Reading a minibinder's interface with a complex I subunit

The starting design is a 72-residue minibinder that lays its second and third helices against NADH dehydrogenase [ubiquinone] 1 alpha subcomplex subunit 5, from placental mammals. All structures and changes in binding described here come from computation, with none measured.

Target sequence: MAGVLKKTTGLVGLAVCSTPHERLSILYTKILDVLAEIPKNAAYRKYTEQITNEKLAMVKAEPDVKKLEDQLQGGQLEEVILQAEHELSLARKMRDWKPWEPLVEEPPADQWKWPI

Starting design: GDLEEAFDEMMAEVLEAAEGSRRRKIFRELAAEFRHAFRRAVRRAGGSEEDEEELEELLDEFMEYLRDLLRQ

In silico complex, binder last:
């Protein structure tokens, strides 16, 4: 009913997506929006933002599903979509956790943690 | 703790599989950043069983992220 011409992904539990370019573009954009809330010097943002921008550019530049699958090297686009959904979930958790912050200090007055 | 040991073991496995100085550099930066926050979260959990399960899930998600990122 989604009007999808592809019969199956051939993968257990992975349904065919009729609009993979639109779905990926939305997911990668959402990931980038979450990353924008993270400091630029955080390693997570640095590496994730770089690869996500590259993937988004590929999605925008390649209208052919099979060629895009070859470029992204993540398997079928439905698998790539699942990976992107997982990465969005992780990005939201990382934003809330703030692993890049070395100092969430609750020091007693006598705790100095810098090297002499 | 047990969770910190699990983290170290899983990170060692990913590092051993990582090929090339660029991928190892990326791994070390991401793992170090995550390890710091993970250790902080374990201390703050204070032995809570529900928080321990949440941290295990997050560790699994981070491992999946690392494997996917370093595959390229």
């Amino acid at each position: 009913m989604a009007g999808v011409l592809k019969k199956t992904t051939g993968l257990v539990g992975l349904a065919v997506c009729s609009t993979p370019h639109e779905r990926l573009s939305i997911l990668y954009t959402k990931i980038l929006d979450v990353l924008a809330e993270i400091p630029k010097n955080a390693a997570y943002r640095k590496y994730t933002e770089q690869i996500t921008n590259e993937k988004l550019a590929m999605v925008k530049a390649e209208p052919d599903v099979k060629k895009l699958e070859d470029q992204l090297q993540g398997g079928q686009l439905e698998e790539v979509i699942l990976q992107a959904e997982h990465e969005l979930s992780l990005a939201r958790k990382m934003r809330d956790w703030k692993p890049w912050e070395p100092l969430v200090e609750e020091p007693p007055a006598d705790q100095w943690k810098w090297p002499i | 703790g047990d969770l910190e040991e699990a983290f170290d073991e899983m990170m060692a496995e990913v590092l051993e599989a990582a090929e090339g100085s660029r991928r190892r550099k990326i791994f070390r930066e991401l793992a170090a950043e995550f390890r710091h926050a993970f250790r902080r979260a374990v201390r703050r959990a204070g032995g809570s069983e529900e928080d321990e399960e949440e941290l295990e899930e997050l560790l699994d998600e981070f491992m999946e992220y690392l494997r996917d990122l370093l595959r390229q």

On helix 2, the binder's Ile26, Glu29 and Leu30 gather around target Tyr47, its Glu33 hydrogen-bonds to the backbone of target Ala43 and Tyr44, and its Phe34, Ala37, Phe38 and Ala41 meet target Trp97. Helix 3 runs past the target's Gln83, His86, Leu90 and Lys93. Each trial makes replacements in the best design so far, initially this one.

The first trial changes phenylalanine 62, which grazes target Leu90, to glutamate. Would this be predicted to improve the design? No, it is a large setback, and the binder cannot be placed reliably. A charge is probably costly in this greasy spot, and may disturb the binder's own core.

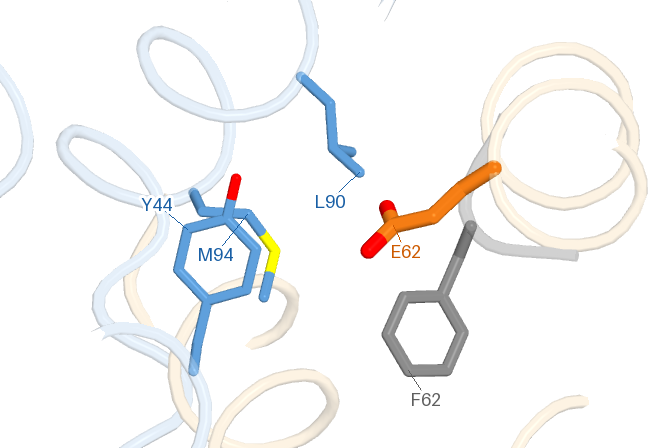
Phenylalanine 62 to glutamate, overlaid on the earlier pose near Tyr44, Leu90 and Met94, with the old side chain gray, the new one orange and target residues blue. Only one of the repeated predictions is pictured each time, with dashes for its possible hydrogen bonds; the text counts only contacts that most of the models share.

Glutamate 64 hydrogen-bonds to target His86. With glutamate 64 to leucine, does the modelled binder hold on as well? Yes, about as well. Leucine only brushes target Gln83 and His86, so the hydrogen bond appears dispensable.

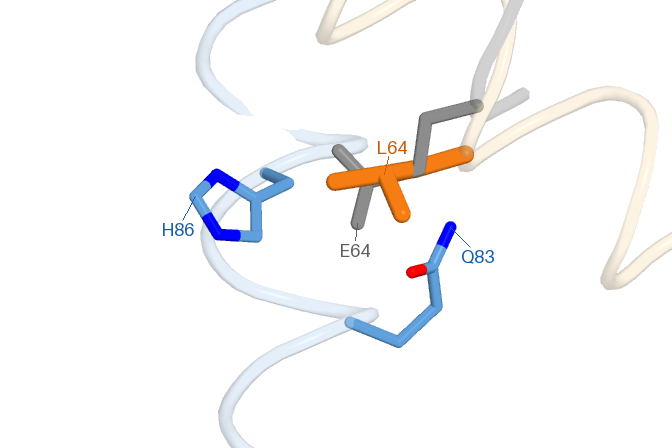
Glutamate 64 to leucine, beside target Gln83 and His86.

Glutamate 61 forms a salt bridge with target Lys93. What is the expected effect of glutamate 61 to leucine? It is expected to enhance binding, and is carried forward. Leu61 nestles among the target's His86, Ser89, Leu90 and Lys93. Covering this patch, including the lysine's hydrocarbon stem, probably repays more than an exposed salt bridge did.

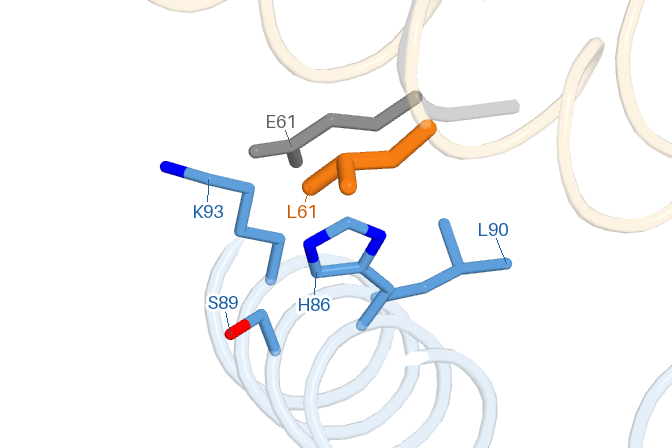
Glutamate 61 to leucine, with target His86, Ser89, Leu90 and Lys93.

The next trial combines isoleucine 26 to tyrosine, glutamate 29 to lysine, glutamate 57 to phenylalanine and arginine 71 to lysine. The first two old residues contact target Tyr47, Glu57 now pairs with target Lys93, and Arg71 skims target Gln73. Would this variant make a better binder? No, the prediction is far worse. The binder shifts, Lys29 leaves Tyr47 for target Ala43, and Phe57 cannot keep the salt bridge. Losing these polar contacts may matter, but no single replacement can be blamed.

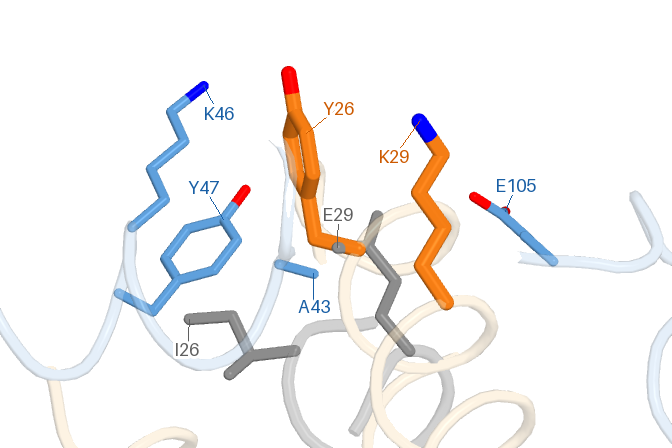
Glutamate 29 to lysine and isoleucine 26 to tyrosine, with target Ala43, Lys46 and Tyr47.

Take arginine 71 to glutamine alone, at that faint contact with target Gln73. Is the predicted hold as good? Yes, much the same. The binder shifts and Gln71 finds no lasting partner, suggesting that this end of the helix contributes little.

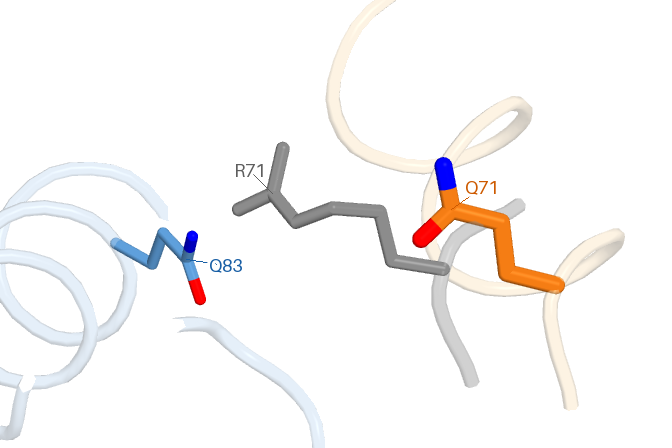
Arginine 71 to glutamine, near target Gln83.

Glutamate 54 just reaches target Trp97. What should glutamate 54 to arginine do to binding? It is predicted to strengthen it, and joins Leu61 in the best design so far. Arg54 has no steady contact with the target, so its own contacts do not explain the gain. Elsewhere, binder Glu33 meets target Trp100 and binder Asp68 pairs with target Lys55, so the effect may be indirect.

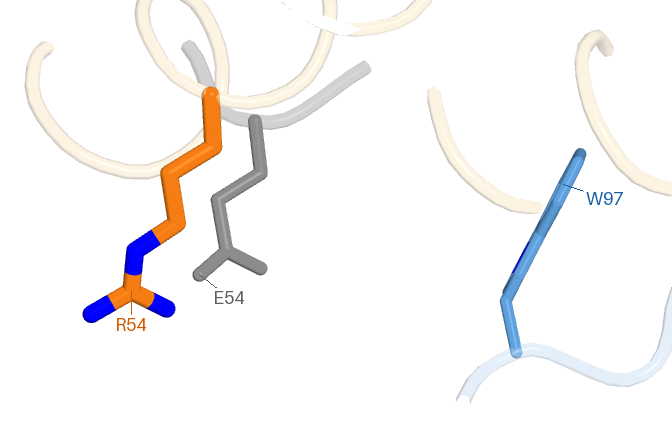
Glutamate 54 to arginine, near target Trp97.

Glutamate 33 lies against target Ala42, Ala43 and Trp100 and hydrogen-bonds to the backbone of Ala43 and Tyr44. Would glutamate 33 to valine be an improvement? No, it is a predicted setback. Valine makes only glancing contacts and the binder shifts. A carboxylate suits the exposed backbone amides at the start of a helix, and valine presumably leaves them unsatisfied.

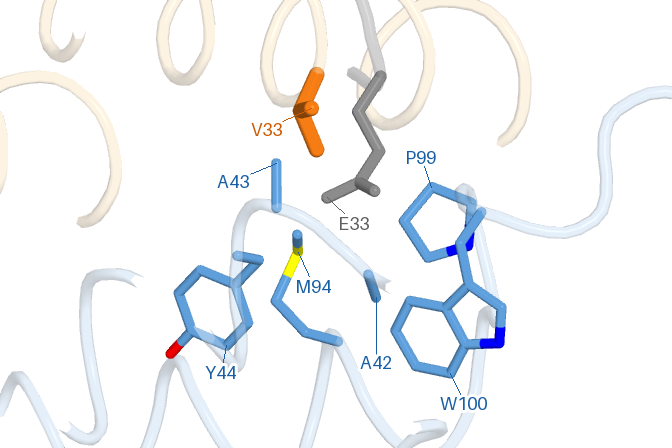
Glutamate 33 to valine, with target Ala42, Ala43, Tyr44 and Trp100.

Arginine 71 now hydrogen-bonds to the backbone of target Gln73. In this setting, does arginine 71 to glutamine hold on as well? Yes, the computed binding is about equal. Gln71 merely grazes Gln73, and the salt bridges from binder Glu29 to target Lys46 and binder Asp68 to target Lys55 disappear. None of these links seems essential.

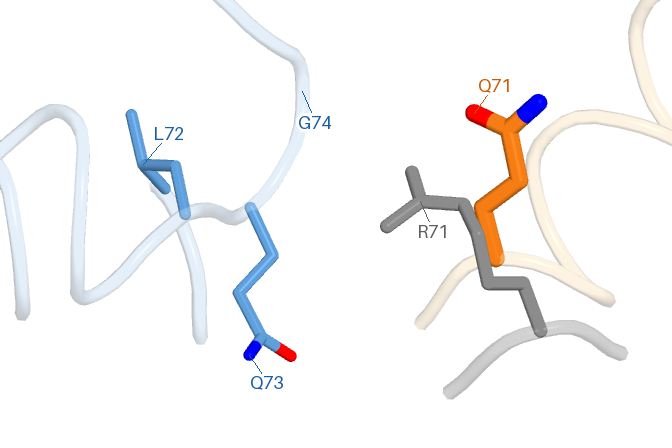
Arginine 71 to glutamine, beside target Leu72, Gln73 and Gly74.

Arginine 40 currently rests on target Leu103. What is expected from arginine 40 to histidine? Binding is expected to diminish. His40 touches target Pro99 and Leu103 and hydrogen-bonds to the backbone of Glu101, but the binder shifts and its Glu33 leaves target Trp100. A short, stiff ring may suit this loop less well than a long, flexible cation, despite the added contacts.

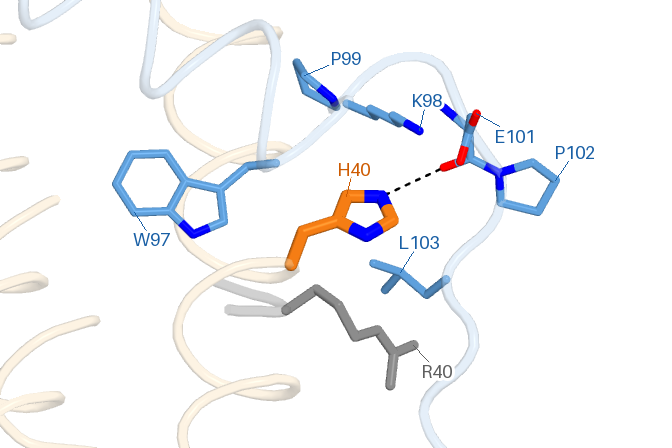
Arginine 40 to histidine, with the old binder overlaid on the new pose beside target Pro99, Glu101 and Leu103.

Tyrosine 65 sits against target Tyr44, Thr48 and Leu90 and hydrogen-bonds to Thr48. Would tyrosine 65 to arginine advance the design? No, it is a large predicted setback. Arginine gains a salt bridge with target Glu87 and a hydrogen bond to the backbone of Gln83, but abandons Tyr44 and Thr48. The site seems to need a ring that fills it, with a polar tip for the threonine.

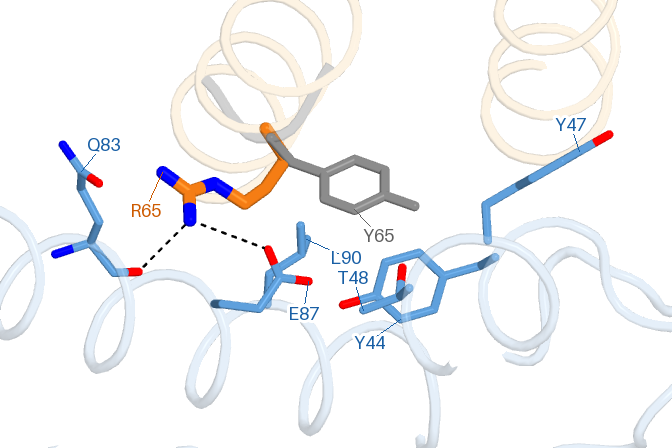
Tyrosine 65 to arginine, with target Tyr44, Thr48, Gln83, Glu87 and Leu90.

Now combine glutamate 29 to glutamine, arginine 40 to leucine, glutamate 57 to methionine and aspartate 68 to glutamate. On the target, the old residues meet Lys46 and Tyr47, Leu103, Lys93, and Lys55 and Gln83, respectively. Does the variant hold on as well? No, it is predicted to hold less well. In a shifted pose, Gln29 makes only light contact, Leu40 lies on target Trp97, Met57 has no steady partner and Glu68 keeps the bridge to Lys55. The loss of charged contacts could contribute, though the effects cannot be separated.

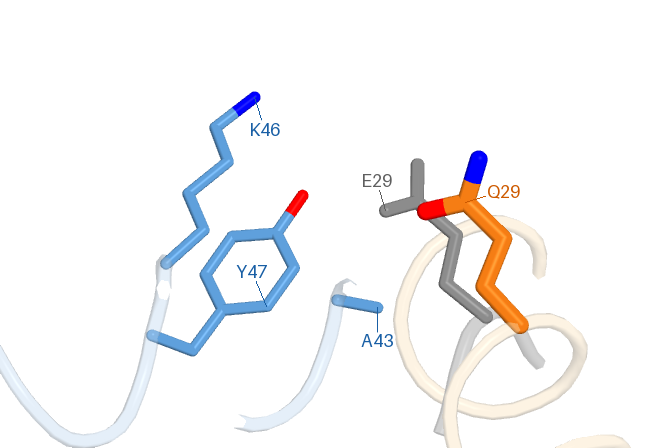
Glutamate 29 to glutamine, with target Ala43, Lys46 and Tyr47.

Another trial makes glutamate 29 to tyrosine, arginine 40 to glutamate, glutamate 57 to leucine and glutamate 64 to leucine. These positions face the target's Lys46 and Tyr47, Leu103, Lys93 and His86, in that order. What is the expected effect? Binding is expected to fall sharply, and no trustworthy placement emerges. Leu64 was tolerated alone earlier, so suspicion falls on the others, including the reversed charge near target Glu101.

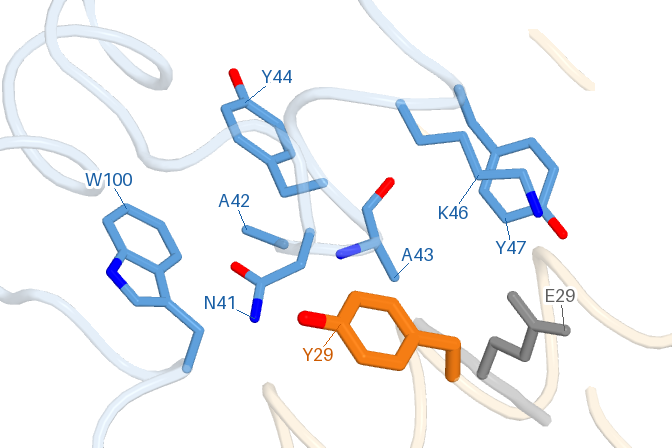
Glutamate 29 to tyrosine, overlaid on the earlier pose near target Ala43, Lys46 and Tyr47.

Leucine 30 fits against target Ala43, Tyr44 and Tyr47. Would leucine 30 to tryptophan improve the predicted binding? No, it is much worse. Tryptophan keeps those neighbours and adds a hydrogen bond to the Ala43 backbone, but the binder shifts and its Glu29 comes away from Lys46 and Tyr47. The ring is probably too bulky for the space.

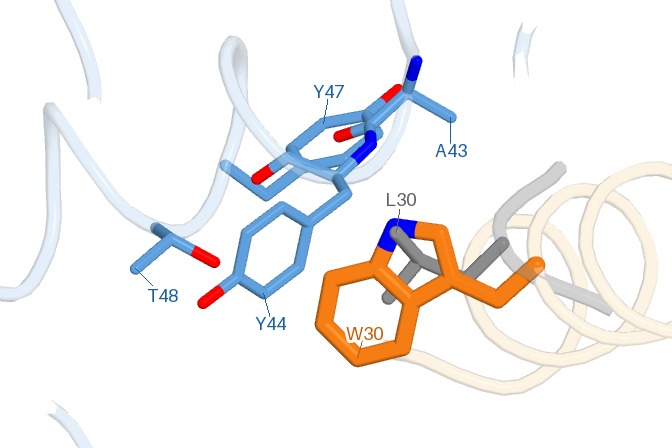
Leucine 30 to tryptophan, with target Ala43, Tyr44, Tyr47 and Thr48.

Suppose leucine 30 to tryptophan comes with glutamate 57 to arginine, aspartate 68 to asparagine and leucine 69 to asparagine. The added positions contact target Lys93, Lys55 and Gln83, and Ile51, respectively. Is the modelled hold preserved? No, it weakens, though less severely than with tryptophan alone. Trp30 keeps the leucine's neighbours, while binder Glu33 loses its packing against target Ala42 and Ala43. Arg57 and Asn68 make no salt bridges, but Asn69 hydrogen-bonds to target Lys55 and Glu87, which may offset some of the cost.

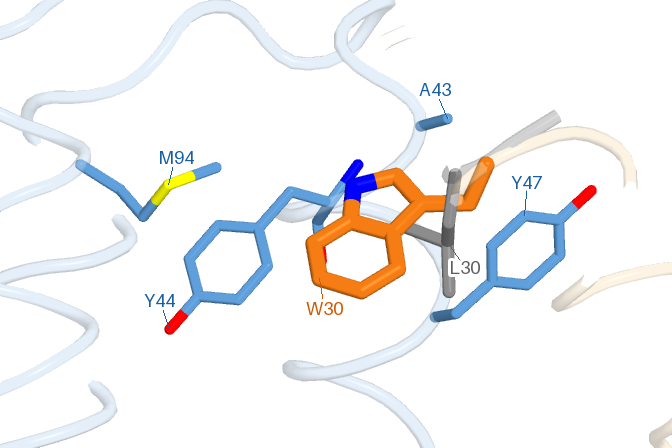
Leucine 30 to tryptophan, with target Ala43, Tyr44, Tyr47 and Met94.

Consider isoleucine 26 to histidine, glutamate 33 to alanine, phenylalanine 38 to histidine and arginine 40 to glutamine together. The old residues touch the target at Tyr47, the Ala42 to Tyr44 stretch, Trp97 and Leu103, respectively. What is expected of binding? A steep decline, with no dependable model of the complex. Alanine cannot supply Glu33's hydrogen bonds, echoing the valine trial, but any of the replacements may share the blame.

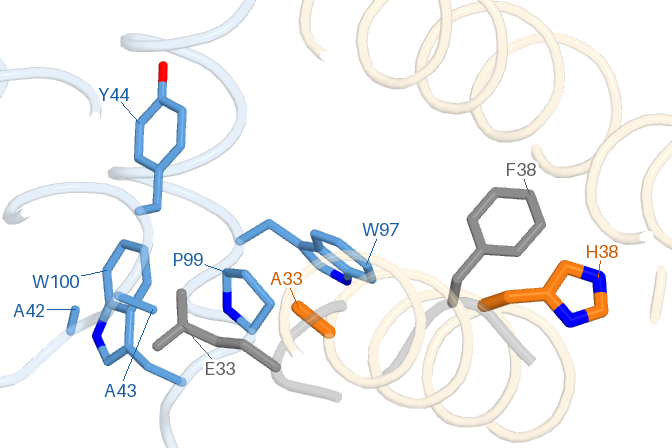
Glutamate 33 to alanine and phenylalanine 38 to histidine, overlaid on the earlier pose near target Ala43, Tyr44 and Trp97.

Aspartate 68 pairs with target Lys55 and touches Gln83, but also lies near the like-charged Glu87. Would aspartate 68 to tyrosine be a step up? No, the prediction is a lateral move. The binder shifts and tyrosine settles against target Gly74 and Gln83. Losing an attraction and a repulsion together may roughly cancel.

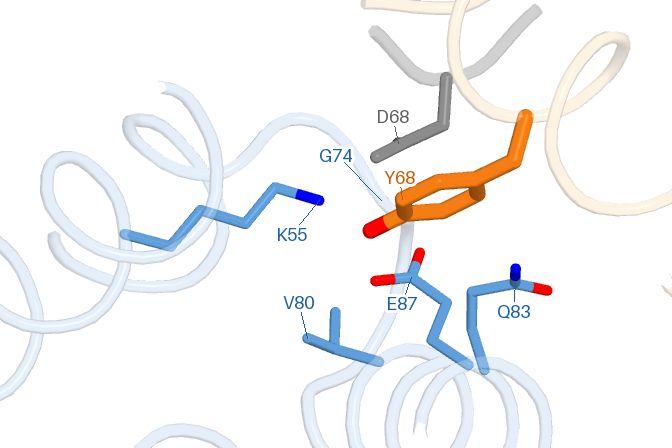
Aspartate 68 to tyrosine, with target Lys55, Gly74, Gln83 and Glu87.

Next come isoleucine 26 to proline, glutamate 33 to lysine, phenylalanine 34 to histidine and glutamate 57 to glutamine. Their predecessors meet the target at Tyr47, the Ala42 to Tyr44 stretch, Met94 and Trp97, and Lys93, in that order. Does the binder hold on as well? No, its predicted hold is far weaker, in a different pose. Gln57 skims Lys93 and the other new residues lose steady contact. Proline may distort the helix, lysine is ill suited to backbone amides and histidine is less greasy than phenylalanine, so several causes are plausible.

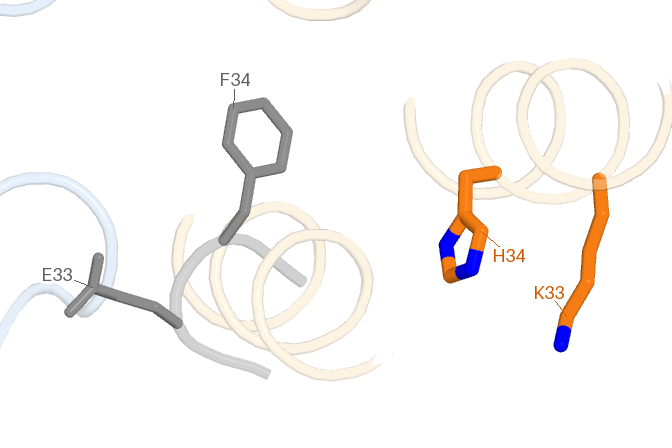
Glutamate 33 to lysine and phenylalanine 34 to histidine, with the old binder overlaid on the new pose and no target residue close enough to draw.

Take arginine 40 to lysine, phenylalanine 62 to isoleucine, aspartate 68 to threonine and arginine 71 to glutamine. The old residues reach target Leu103, Leu90, Lys55 and Gln83, and Gln73, respectively. What is the expected effect? Binding is expected to improve, and the whole set is carried forward. The binder shifts, and Lys40 hydrogen-bonds to the backbone of target Trp97, Lys98 and Glu101, whose carbonyls suit its positive tip. Binder Phe34 gains target Tyr44 and Leu90. Ile62 stays greasy and brushes Leu90, Thr68 removes the charge near Glu87, and Gln71 has no steady partner. Lysine is an appealing explanation, but was never tried alone.

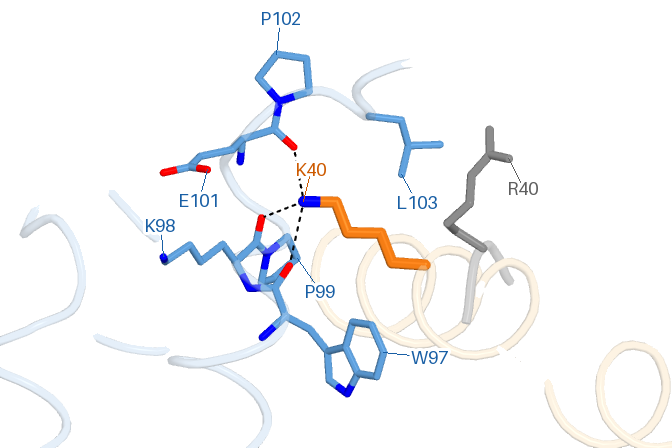
Arginine 40 to lysine, with the old binder overlaid on the new pose beside target Trp97, Lys98, Glu101 and Leu103.

Leucine 30 still meets target Ala43, Tyr44 and Tyr47. Would leucine 30 to threonine improve matters? No, it is a predicted setback. Threonine keeps only Ala43, apparently too small and polar to cover the tyrosines.

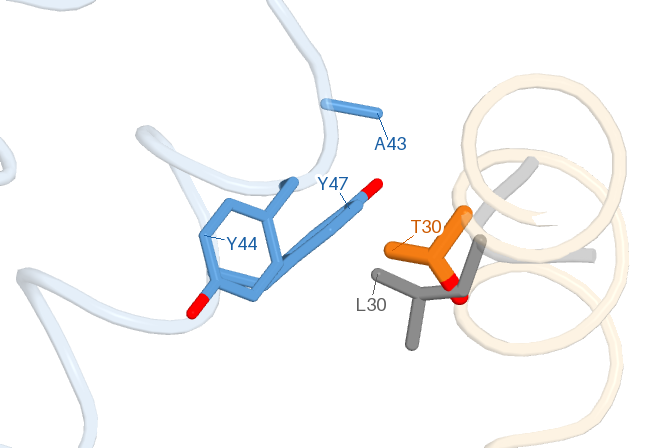
Leucine 30 to threonine, with the old binder overlaid on the new pose beside target Ala43, Tyr44 and Tyr47.

The best design overall carries Lys40, Arg54, Leu61, Ile62, Thr68 and Gln71. Its interface is modelled with confidence, and it is predicted to bind far better than the starting design.

Final sequence: GDLEEAFDEMMAEVLEAAEGSRRRKIFRELAAEFRHAFRKAVRRAGGSEEDEERLEELLDLIMEYLRTLLQQ

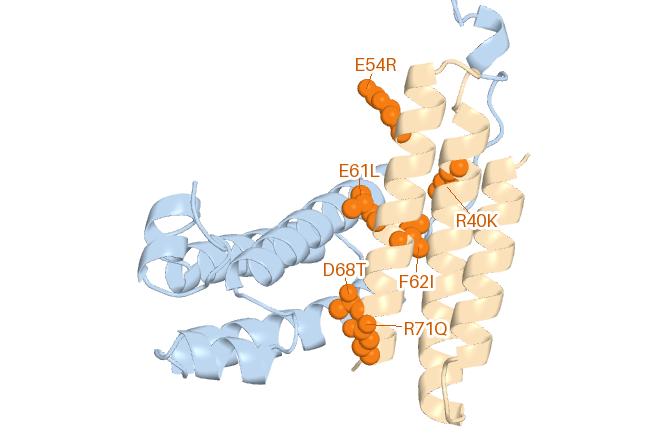
The final complex, with the target pale blue, the binder pale orange and side chains that differ from the start as orange spheres.

The predictions favor a binder with well-fitted hydrophobic side chains and a few precisely placed polar ones. On helix 2, they favor leucine at position 30 against target Tyr44 and Tyr47, over a much larger or a smaller residue, and glutamate at 33 for the backbone of target Ala43 and Tyr44. Position 40 does best with a long, positive side chain facing the loop after target Trp97. Phe34 covers target Tyr44, Leu90 and Met94, although it was never replaced alone.

On helix 3, the predictions favor leucine at 61 beside target Leu90 and Lys93, a hydrophobic residue at 62, and tyrosine at 65 reaching target Thr48. Arginine is preferred to glutamate at 54 for unclear reasons. Glu29 and Glu57 seem worth keeping, though they were only changed in groups, while positions 64, 68 and 71 tolerate some variation. The moves to avoid are putting a charge at 62, removing the carboxylate at 33, overfilling the space at 30, and giving up a snug ring at 65 for a salt bridge.